The target is a DUF1987 domain-containing protein from Bacteroidota, and the sequence used may represent one domain of it. Its binding site is a mostly helical surface on which aromatic side chains lie among lysines, acidic residues and neutral polar groups. All structures and binding outcomes described here come from computation rather than measurement.

Target sequence: MDVLSIKGTSQYPEVLLNKKKGSLEFSGNSLPEDAKGFFEPIIDWINDYIQSPCEQTTISFRMIYYNTPSSKIIFQLLKKFEGIQKNEQSKVLVHWYYADDDIDMREAGGDYSENVKIPFKLIAYKE

Starting minibinder, 65 residues: AEERRQQYEILRGEIVRRLRRAAARIAGGNRELEARLLRPVRAINAVLRAIIPRLTRIDAALERQ

Predicted complex (target, then binder):
Amino acid sequence: MDVLSIKGTSQYPEVLLNKKKGSLEFSGNSLPEDAKGFFEPIIDWINDYIQSPCEQTTISFRMIYYNTPSSKIIFQLLKKFEGIQKNEQSKVLVHWYYADDDIDMREAGGDYSENVKIPFKLIAYKE
Amino acid sequence: AEERRQQYEILRGEIVRRLRRAAARIAGGNRELEARLLRPVRAINAVLRAIIPRLTRIDAALERQ
């Protein structure tokens, strides 16, 4: 209940959600054929978390690739956290990691940052 | 409505990036060919930017039915 952990594969992201830390971590690839089904337990966890969130919430993305259905779900998740920040229930920060030569992933993080009212840190890393 | 516009803007960025990646793959390191292939990508981006307000309006109309 307090921790949701999903091991990543070549098609599904690694997910680590921790209520006590106020920490959500997503990494790897997201290419689910049934994105709603895969993300359902993650959305359920988030809906419960936002009832009594931590004073600070950190959401980390270290994605390599994700398909369009995953992209839409990411937006929906971010809107939920935008809501608890707007209501002053939690200070939300997004860490968006991208390989320093992956201009596409950097631009993707920028697009989310411009379209949700949550502070983003776009963080380059070397592979 | 605003949320749908925001989502369409994110999707526009994804489409444009996929088209740029395809152009780079086809060009295979040929910088002049890549530049030629990117010209229609920029035109497509301009079209997508122009139609997003209309797509948002159409979605609102369909919800009223």
């Amino acid at each position: 209940m307090d921790v949701l952990s999903i091991k990543g594969t070549s098609q599904y992201p690694e997910v680590l959600l921790n209520k006590k830390k106020g920490s959500l971590e997503f990494s790897g690839n997201s290419l689910p054929e049934d994105a709603k089904g895969f993300f359902e337990p993650i959305i359920d966890w988030i809906n419960d978390y936002i009832q009594s969130p931590c004073e600070q919430t950190t959401i980390s993305f270290r994605m390599i690739y994700y398909n369009t259905p995953s992209s839409k779900i990411i937006f929906q998740l971010l809107k939920k956290f935008e809501g608890i920040q707007k209501n002053e229930q939690s200070k939300v920060l997004v860490h968006w990691y991208y390989a320093d030569d992956d201009i596409d992933m950097r631009e993707a993080g920028g697009d989310y940052s411009e379209n949700v009212k949550i502070p983003f840190k776009l963080i380059a890393y070397k592979e | 409505a605003e949320e749908r516009r925001q989502q369409y803007e994110i999707l526009r960025g994804e489409i444009v990036r996929r088209l740029r990646r395809a152009a780079a793959r086809i060009a295979g390191g040929n910088r002049e060919l890549e530049a030629r292939l990117l010209r229609p990508v920029r035109a497509i981006n301009a079209v997508l930017r122009a139609i997003i307000p209309r797509l948002t309006r159409i979605d609102a109309a369909l919800e009223r039915q």

The starting binder meets the target through its first helix. Binder Glu3, Gln6, Gln7 and Ile10 gather around target Phe75, and binder Leu11 rests against target Lys72. Further along, binder Glu14 and Arg18 hydrogen-bond to target Ser71 and Thr68, respectively, while binder Arg17, Arg20 and Arg21 face an acidic patch formed by target Asp104, Glu107 and Asp111. Each design is made from and compared with the reference, the best design up to that point, which is initially the starting binder. All mutations are in the binder.

Design 1 combines Gln7 to Met with Ile10 to His and is predicted to bind much more weakly. In the reference, Gln7 touches target Phe75, and Ile10 sits among target Phe75, Asp111, Tyr112 and Asn115. The variant cannot be placed reliably on the target. A polar imidazole may suit this partly aromatic site poorly, although this design alone does not separate the two mutations.

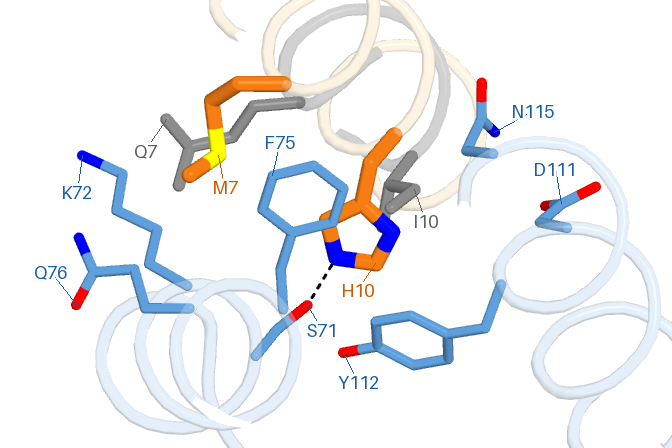
Gln7 to Met and Ile10 to His near target Phe75, Asp111, Tyr112 and Asn115, with old side chains in gray, new ones in orange and target residues in blue. Only one of the repeated predictions is pictured each time, with dashes for its possible hydrogen bonds; a bond that most other predictions lack is treated as absent in the text.

Design 2, Tyr8 to Arg in the first helix with Pro40 to Arg in the second, gives a large predicted loss. Neither original residue has a persistent contact with the target, yet the binding mode becomes uncertain. The contacts do not explain this result.

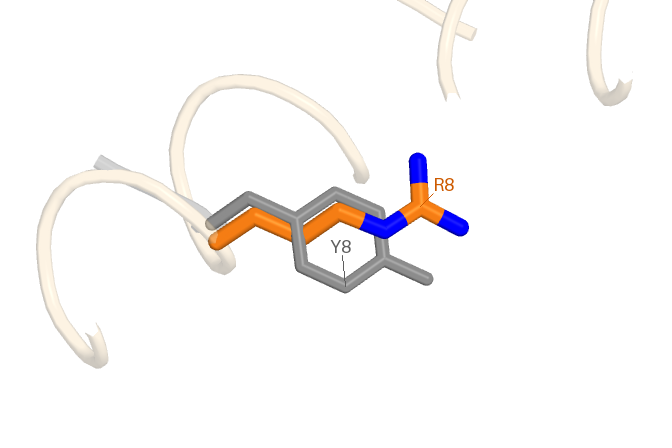
Tyr8 to Arg, with no target residue close enough to be drawn.

Design 3 changes Arg42 to Glu and leaves predicted binding about the same. Neither side chain engages the target from this position in the second helix, which probably explains why a charge reversal is tolerated. The mutation is not carried forward.

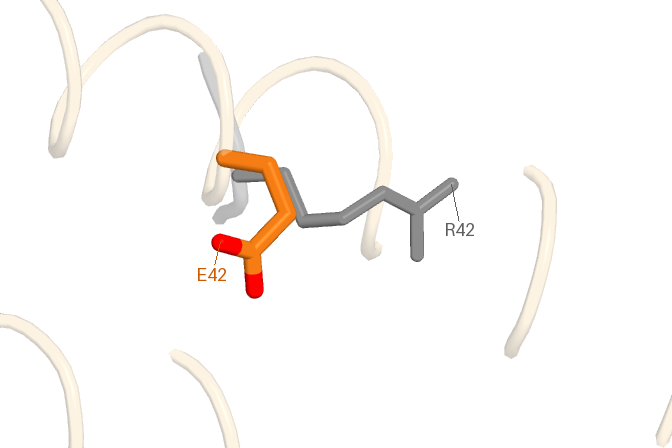
Arg42 to Glu, with no target residue in drawing range.

In design 4, Arg5 to Leu accompanies Leu11 to Lys, and the modelled interface deteriorates sharply. Arg5 originally only grazes target Asn115, whereas Leu11 lies against target Lys72. No dependable complex emerges for the variant. Placing a lysine beside another lysine could trade nonpolar packing for charge repulsion, but an effect of Leu5 cannot be excluded.

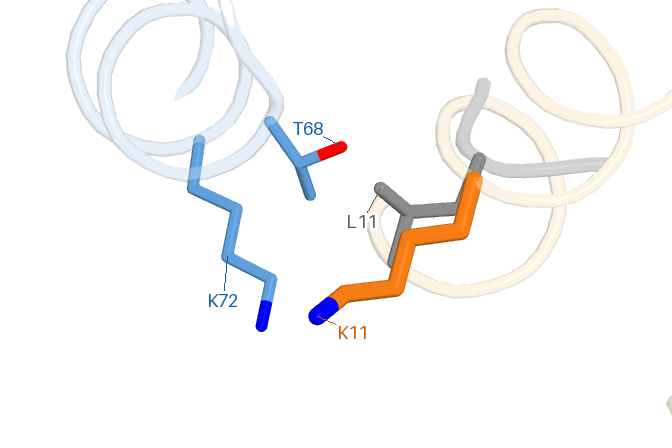
Leu11 to Lys beside target Thr68 and Lys72.

Design 5 carries Ile10 to Tyr alone and is a far poorer predicted binder. Isoleucine fits between target Phe75, Asp111, Tyr112 and Asn115, while the tyrosine variant has no well-defined position on the target. Together with the histidine in design 1, this suggests that the site prefers a compact aliphatic group to a ring bearing polar atoms.

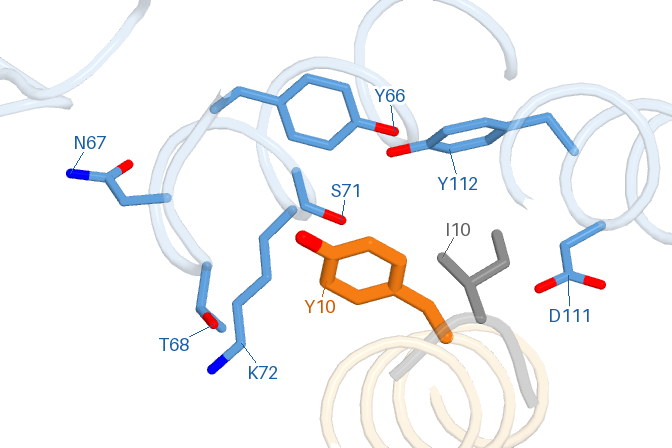
Ile10 to Tyr with target residues including Tyr66, Ser71, Lys72, Asp111 and Tyr112.

Design 6, Arg17 to Phe, produces a large predicted loss. Arg17 lies along target Asp104, Glu107 and Ala108 and forms a salt bridge with Asp111. With phenylalanine, the binder no longer docks convincingly, plausibly because the ring supplies bulk without the charge or hydrogen-bond donors that these carboxylates favor.

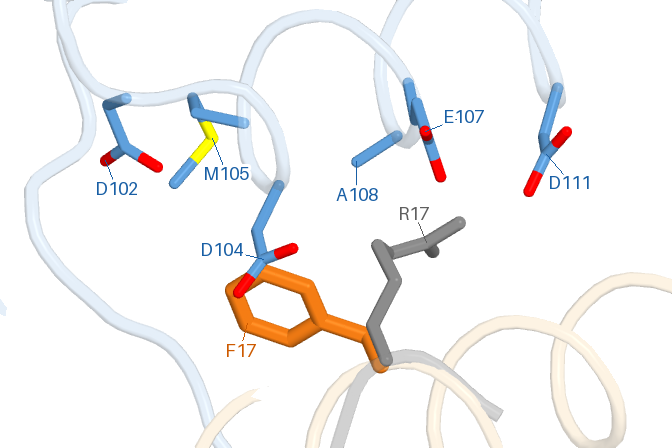
Arg17 to Phe near target Asp104, Glu107, Ala108 and Asp111.

Design 7 changes Glu34 to Tyr and is predicted to bind much more weakly. Glu34 belongs to the second helix and makes no lasting contact with the target, so the contacts offer no reason why the variant lacks a reliable bound arrangement.

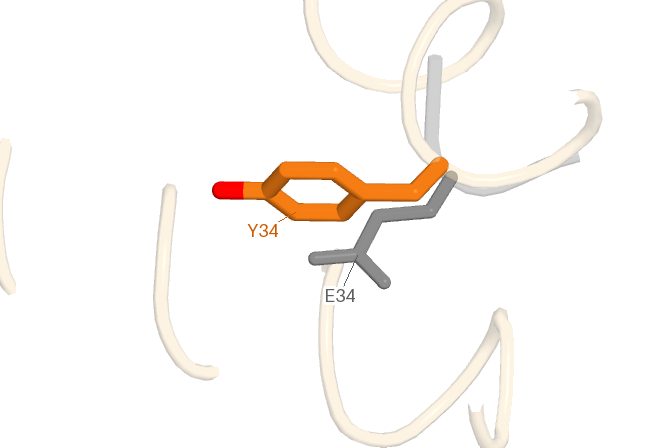
Glu34 to Tyr, with no target residue near enough to show.

With Arg17 to Glu, design 8 is a much poorer predicted binder. The binder adopts a different pose, in which Glu17 touches target Tyr65 and the former salt bridge from this position to target Asp111 is gone. Repulsion between the new carboxylate and the acidic patch is a likely cause.

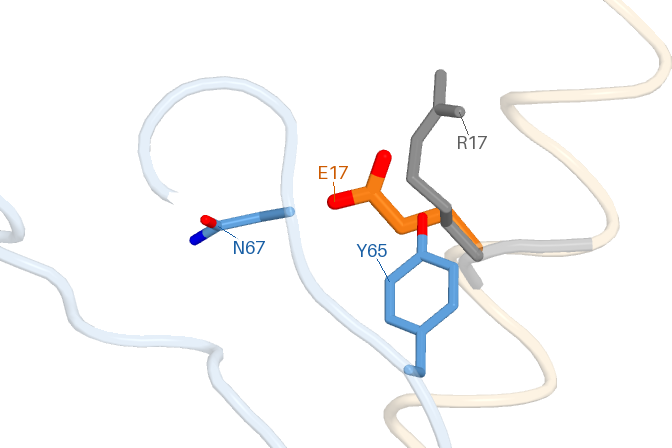
Arg17 to Glu with target Tyr65 and Asn67.

Design 9 introduces Glu3 to Tyr, and the modelled interface deteriorates greatly. Glu3 rests against target Phe75 and Lys79, whereas the placement of the tyrosine variant is unresolved. Although a ring might seem a natural partner for Phe75, a negative charge near Lys79 and the start of the binder helix may matter more.

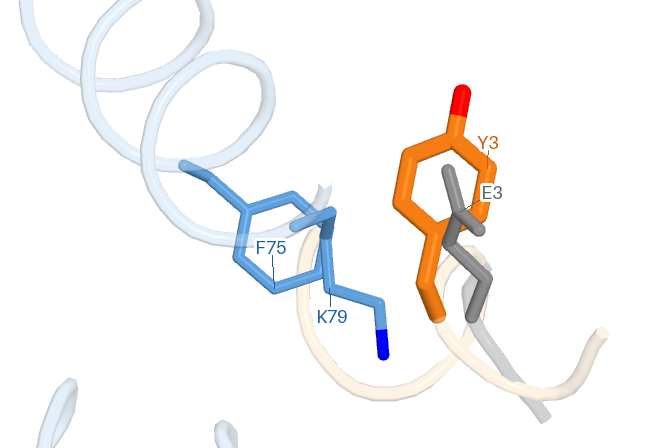
Glu3 to Tyr beside target Phe75 and Lys79.

Design 10 pairs Gln6 to Ser with Glu9 to Tyr and shows a large predicted loss. Gln6 contacts target Phe75 and Asn115 and hydrogen-bonds to Lys79 and the Asn115 backbone, while binder Glu9 only brushes Asn115. The variant yields no trustworthy complex. Serine may be too short to keep those bonds, or tyrosine may be hard to accommodate, but the effects are not separated.

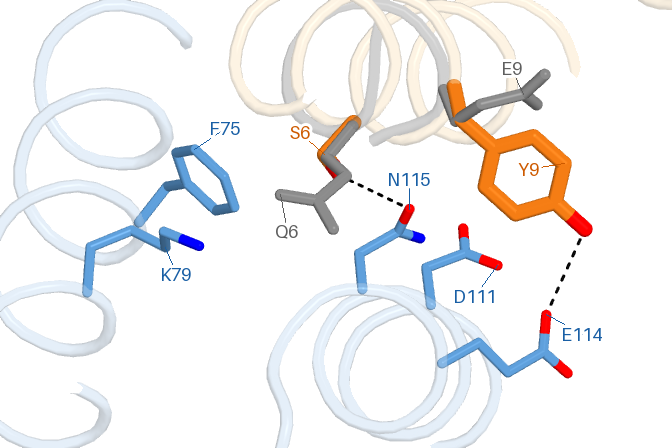
Gln6 to Ser and Glu9 to Tyr near target Phe75, Lys79, Glu114 and Asn115.

Design 11 carries Gln7 to Met alone and is predicted to bind more tightly. Met7 keeps the contact with target Phe75 and also reaches Lys72, although binder Ile10 loses its own contact with Phe75. The flexible, nonpolar methionine probably matches the ring and the lysine's hydrocarbon stem better than an amide does. This result also points to His10 as the liability in design 1. Design 11 becomes the reference.

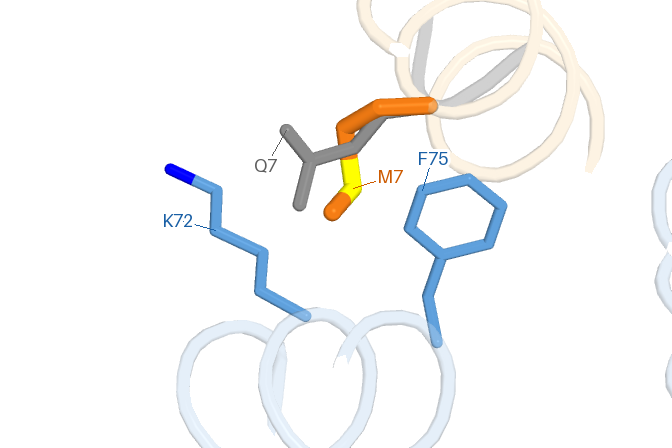
Gln7 to Met beside target Lys72 and Phe75.

Design 12 adds Glu3 to Arg to this reference and is a far poorer predicted binder. The contacts of Glu3 with target Phe75 and Lys79 give way to an uncertain binding mode. Arginine may repel Lys79, and, like tyrosine in design 9, it removes a potentially useful negative charge.

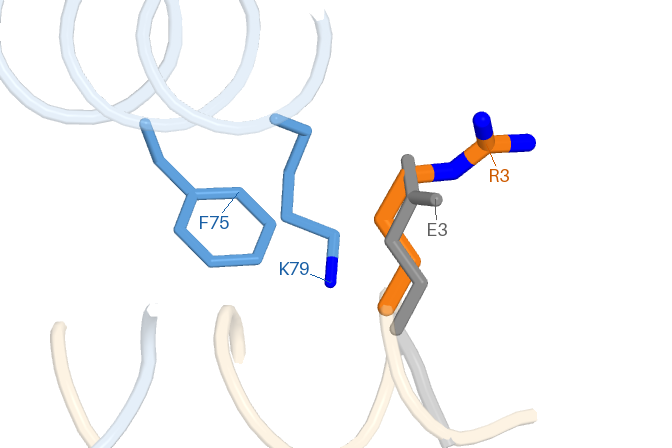
Glu3 to Arg beside target Phe75 and Lys79.

Design 13, Gly13 to Asn with Arg17 to Lys, is predicted to bind much more weakly. In the reference, Gly13 just reaches target Asp111, and Arg17 forms salt bridges with both target Glu107 and Asp111. The variant is not reliably positioned. Asparagine could crowd the close approach at position 13, or lysine could fail to reproduce the branched hydrogen bonding of arginine despite keeping its charge.

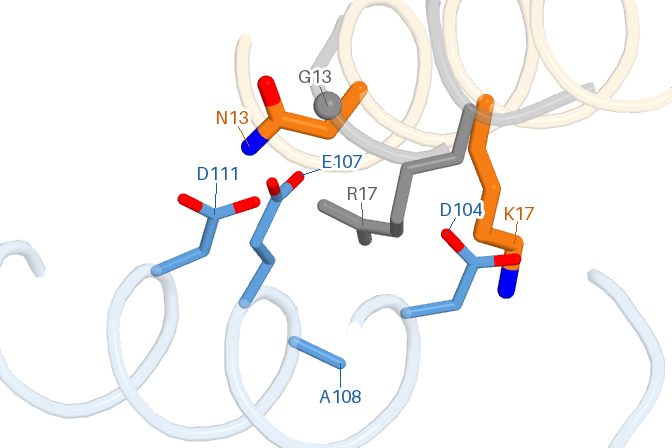
Gly13 to Asn and Arg17 to Lys near target Asp104, Glu107, Ala108 and Asp111.

In design 14, Arg54 to Glu leaves the modelled interface essentially unchanged. As at position 42, neither the old nor the new side chain in the second helix holds a contact with the target. Design 11 remains the reference.

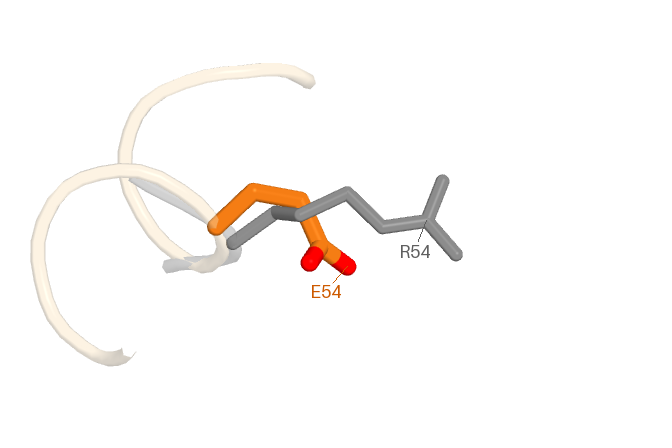
Arg54 to Glu, with no target residue close enough to appear.

Design 15 combines Gln6 to Gly with Pro40 to Arg and gives no clear predicted gain or loss. Gly6 lacks the glutamine's hydrogen bonds and only skims target Phe75 and Asn115, and Arg40 stays out of the interface. Binder Glu3 leaves Phe75, but binder Met7, Glu9 and Ile10 gain contacts with target Gln76, Asn115 and Phe75, respectively. This repacking may offset the missing bonds, whose absence alone is thus unlikely to explain design 10. The reference is unchanged.

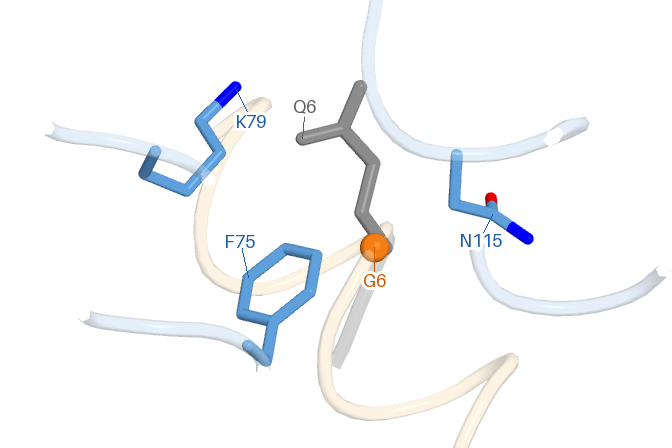
Gln6 to Gly near target Phe75, Lys79 and Asn115.

Design 16 changes Met7 to Pro, and the modelled interface deteriorates severely. Met7 covers target Lys72 and Phe75, while the proline variant finds no dependable placement. Proline has less reach and lacks a backbone amide hydrogen, so it probably both removes packing and disturbs the binding helix.

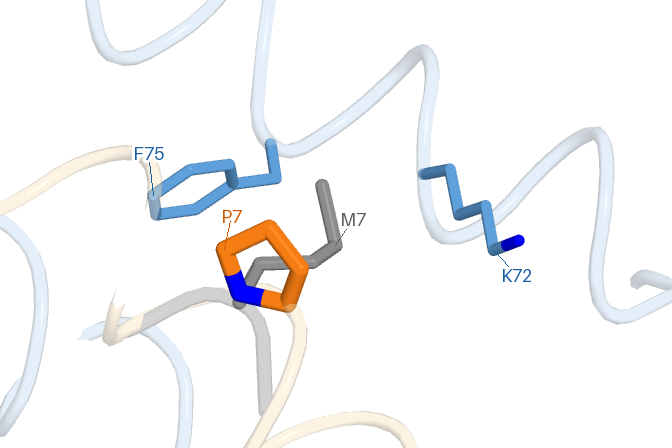
Met7 to Pro beside target Lys72 and Phe75.

Design 17, Arg21 to Asn, is predicted to bind about as tightly as the reference. A hydrogen bond replaces the salt bridge to target Asp104, and binder Ile10 exchanges its contact with target Asp111 for one with Phe75. A neutral polar partner appears sufficient at this edge of the acidic patch. The mutation is not retained.

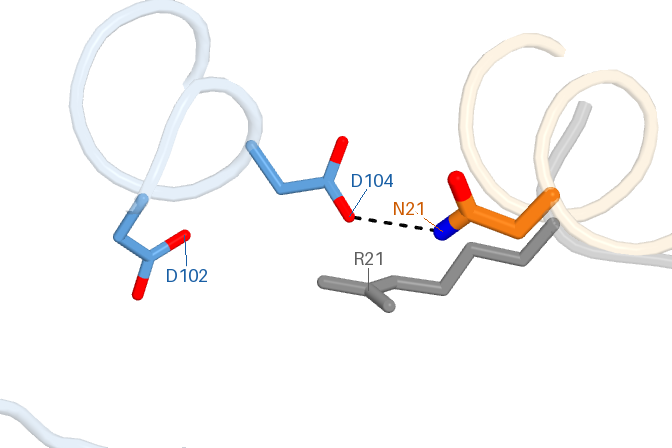
Arg21 to Asn near target Asp102 and Asp104.

Design 18 combines Gln6 to Gly with Tyr8 to Arg and is a better predicted binder. Gly6 again makes only glancing contact with target Phe75 and Asn115, and Arg8, like the tyrosine, has no steady partner on the target. Binder Arg5 now hydrogen-bonds to Asn115, binder Glu9 settles against the same residue, and Ile10 regains Phe75 as Glu3 releases it. The Arg5 bond, not gained in design 15, may contribute, but neither mutation is tested alone. Arg8 also appears in design 2, with its large predicted loss, so its effect may depend on context. Both mutations are kept.

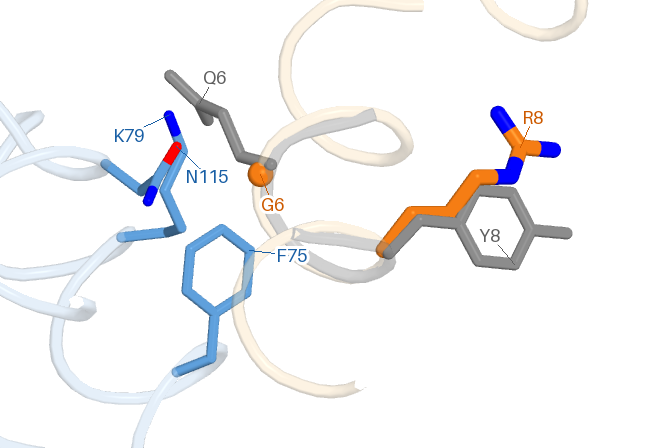
Gln6 to Gly and Tyr8 to Arg with target Phe75, Lys79 and Asn115.

The best design overall is design 18, which carries Gln6 to Gly, Gln7 to Met and Tyr8 to Arg. It is predicted to bind far more tightly than the starting binder, and its interface is modelled with confidence.

Final sequence: AEERRGMREILRGEIVRRLRRAAARIAGGNRELEARLLRPVRAINAVLRAIIPRLTRIDAALERQ

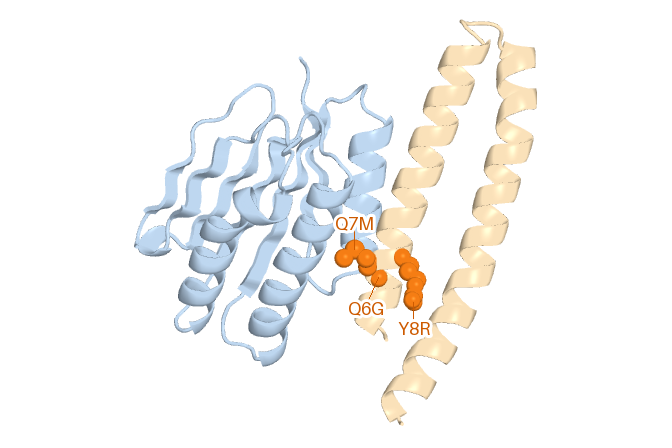
The final complex, with the target in pale blue, the binder in pale orange and side chains that differ from the start as orange spheres.

For this target, the predictions favor a helix that joins nonpolar packing to charge complementarity. Binder Met7, Ile10 and Leu11 provide nonpolar, nonaromatic side chains for the surface around target Lys72, Phe75 and Tyr112. Binder Arg17, supported by Arg20, supplies positive charge to target Asp104, Glu107 and Asp111, while position 21 accepts arginine or asparagine. Glutamate is preferred at binder position 3, near target Lys79. Binder Arg5, Glu14 and Arg18 add hydrogen bonds, although their individual contributions are untested, and Gly6 and Arg8 are supported only as a pair.

The predictions disfavor polar rings at position 10, proline at 7, phenylalanine or glutamate at 17, and tyrosine or arginine at 3. Lysine at 11 or 17 and asparagine at 13 are suspect, but only from paired mutations. The second helix tolerates charge reversal at 42 and 54, yet the predicted loss with Glu34 to Tyr indicates that a position outside the interface is not necessarily free to change.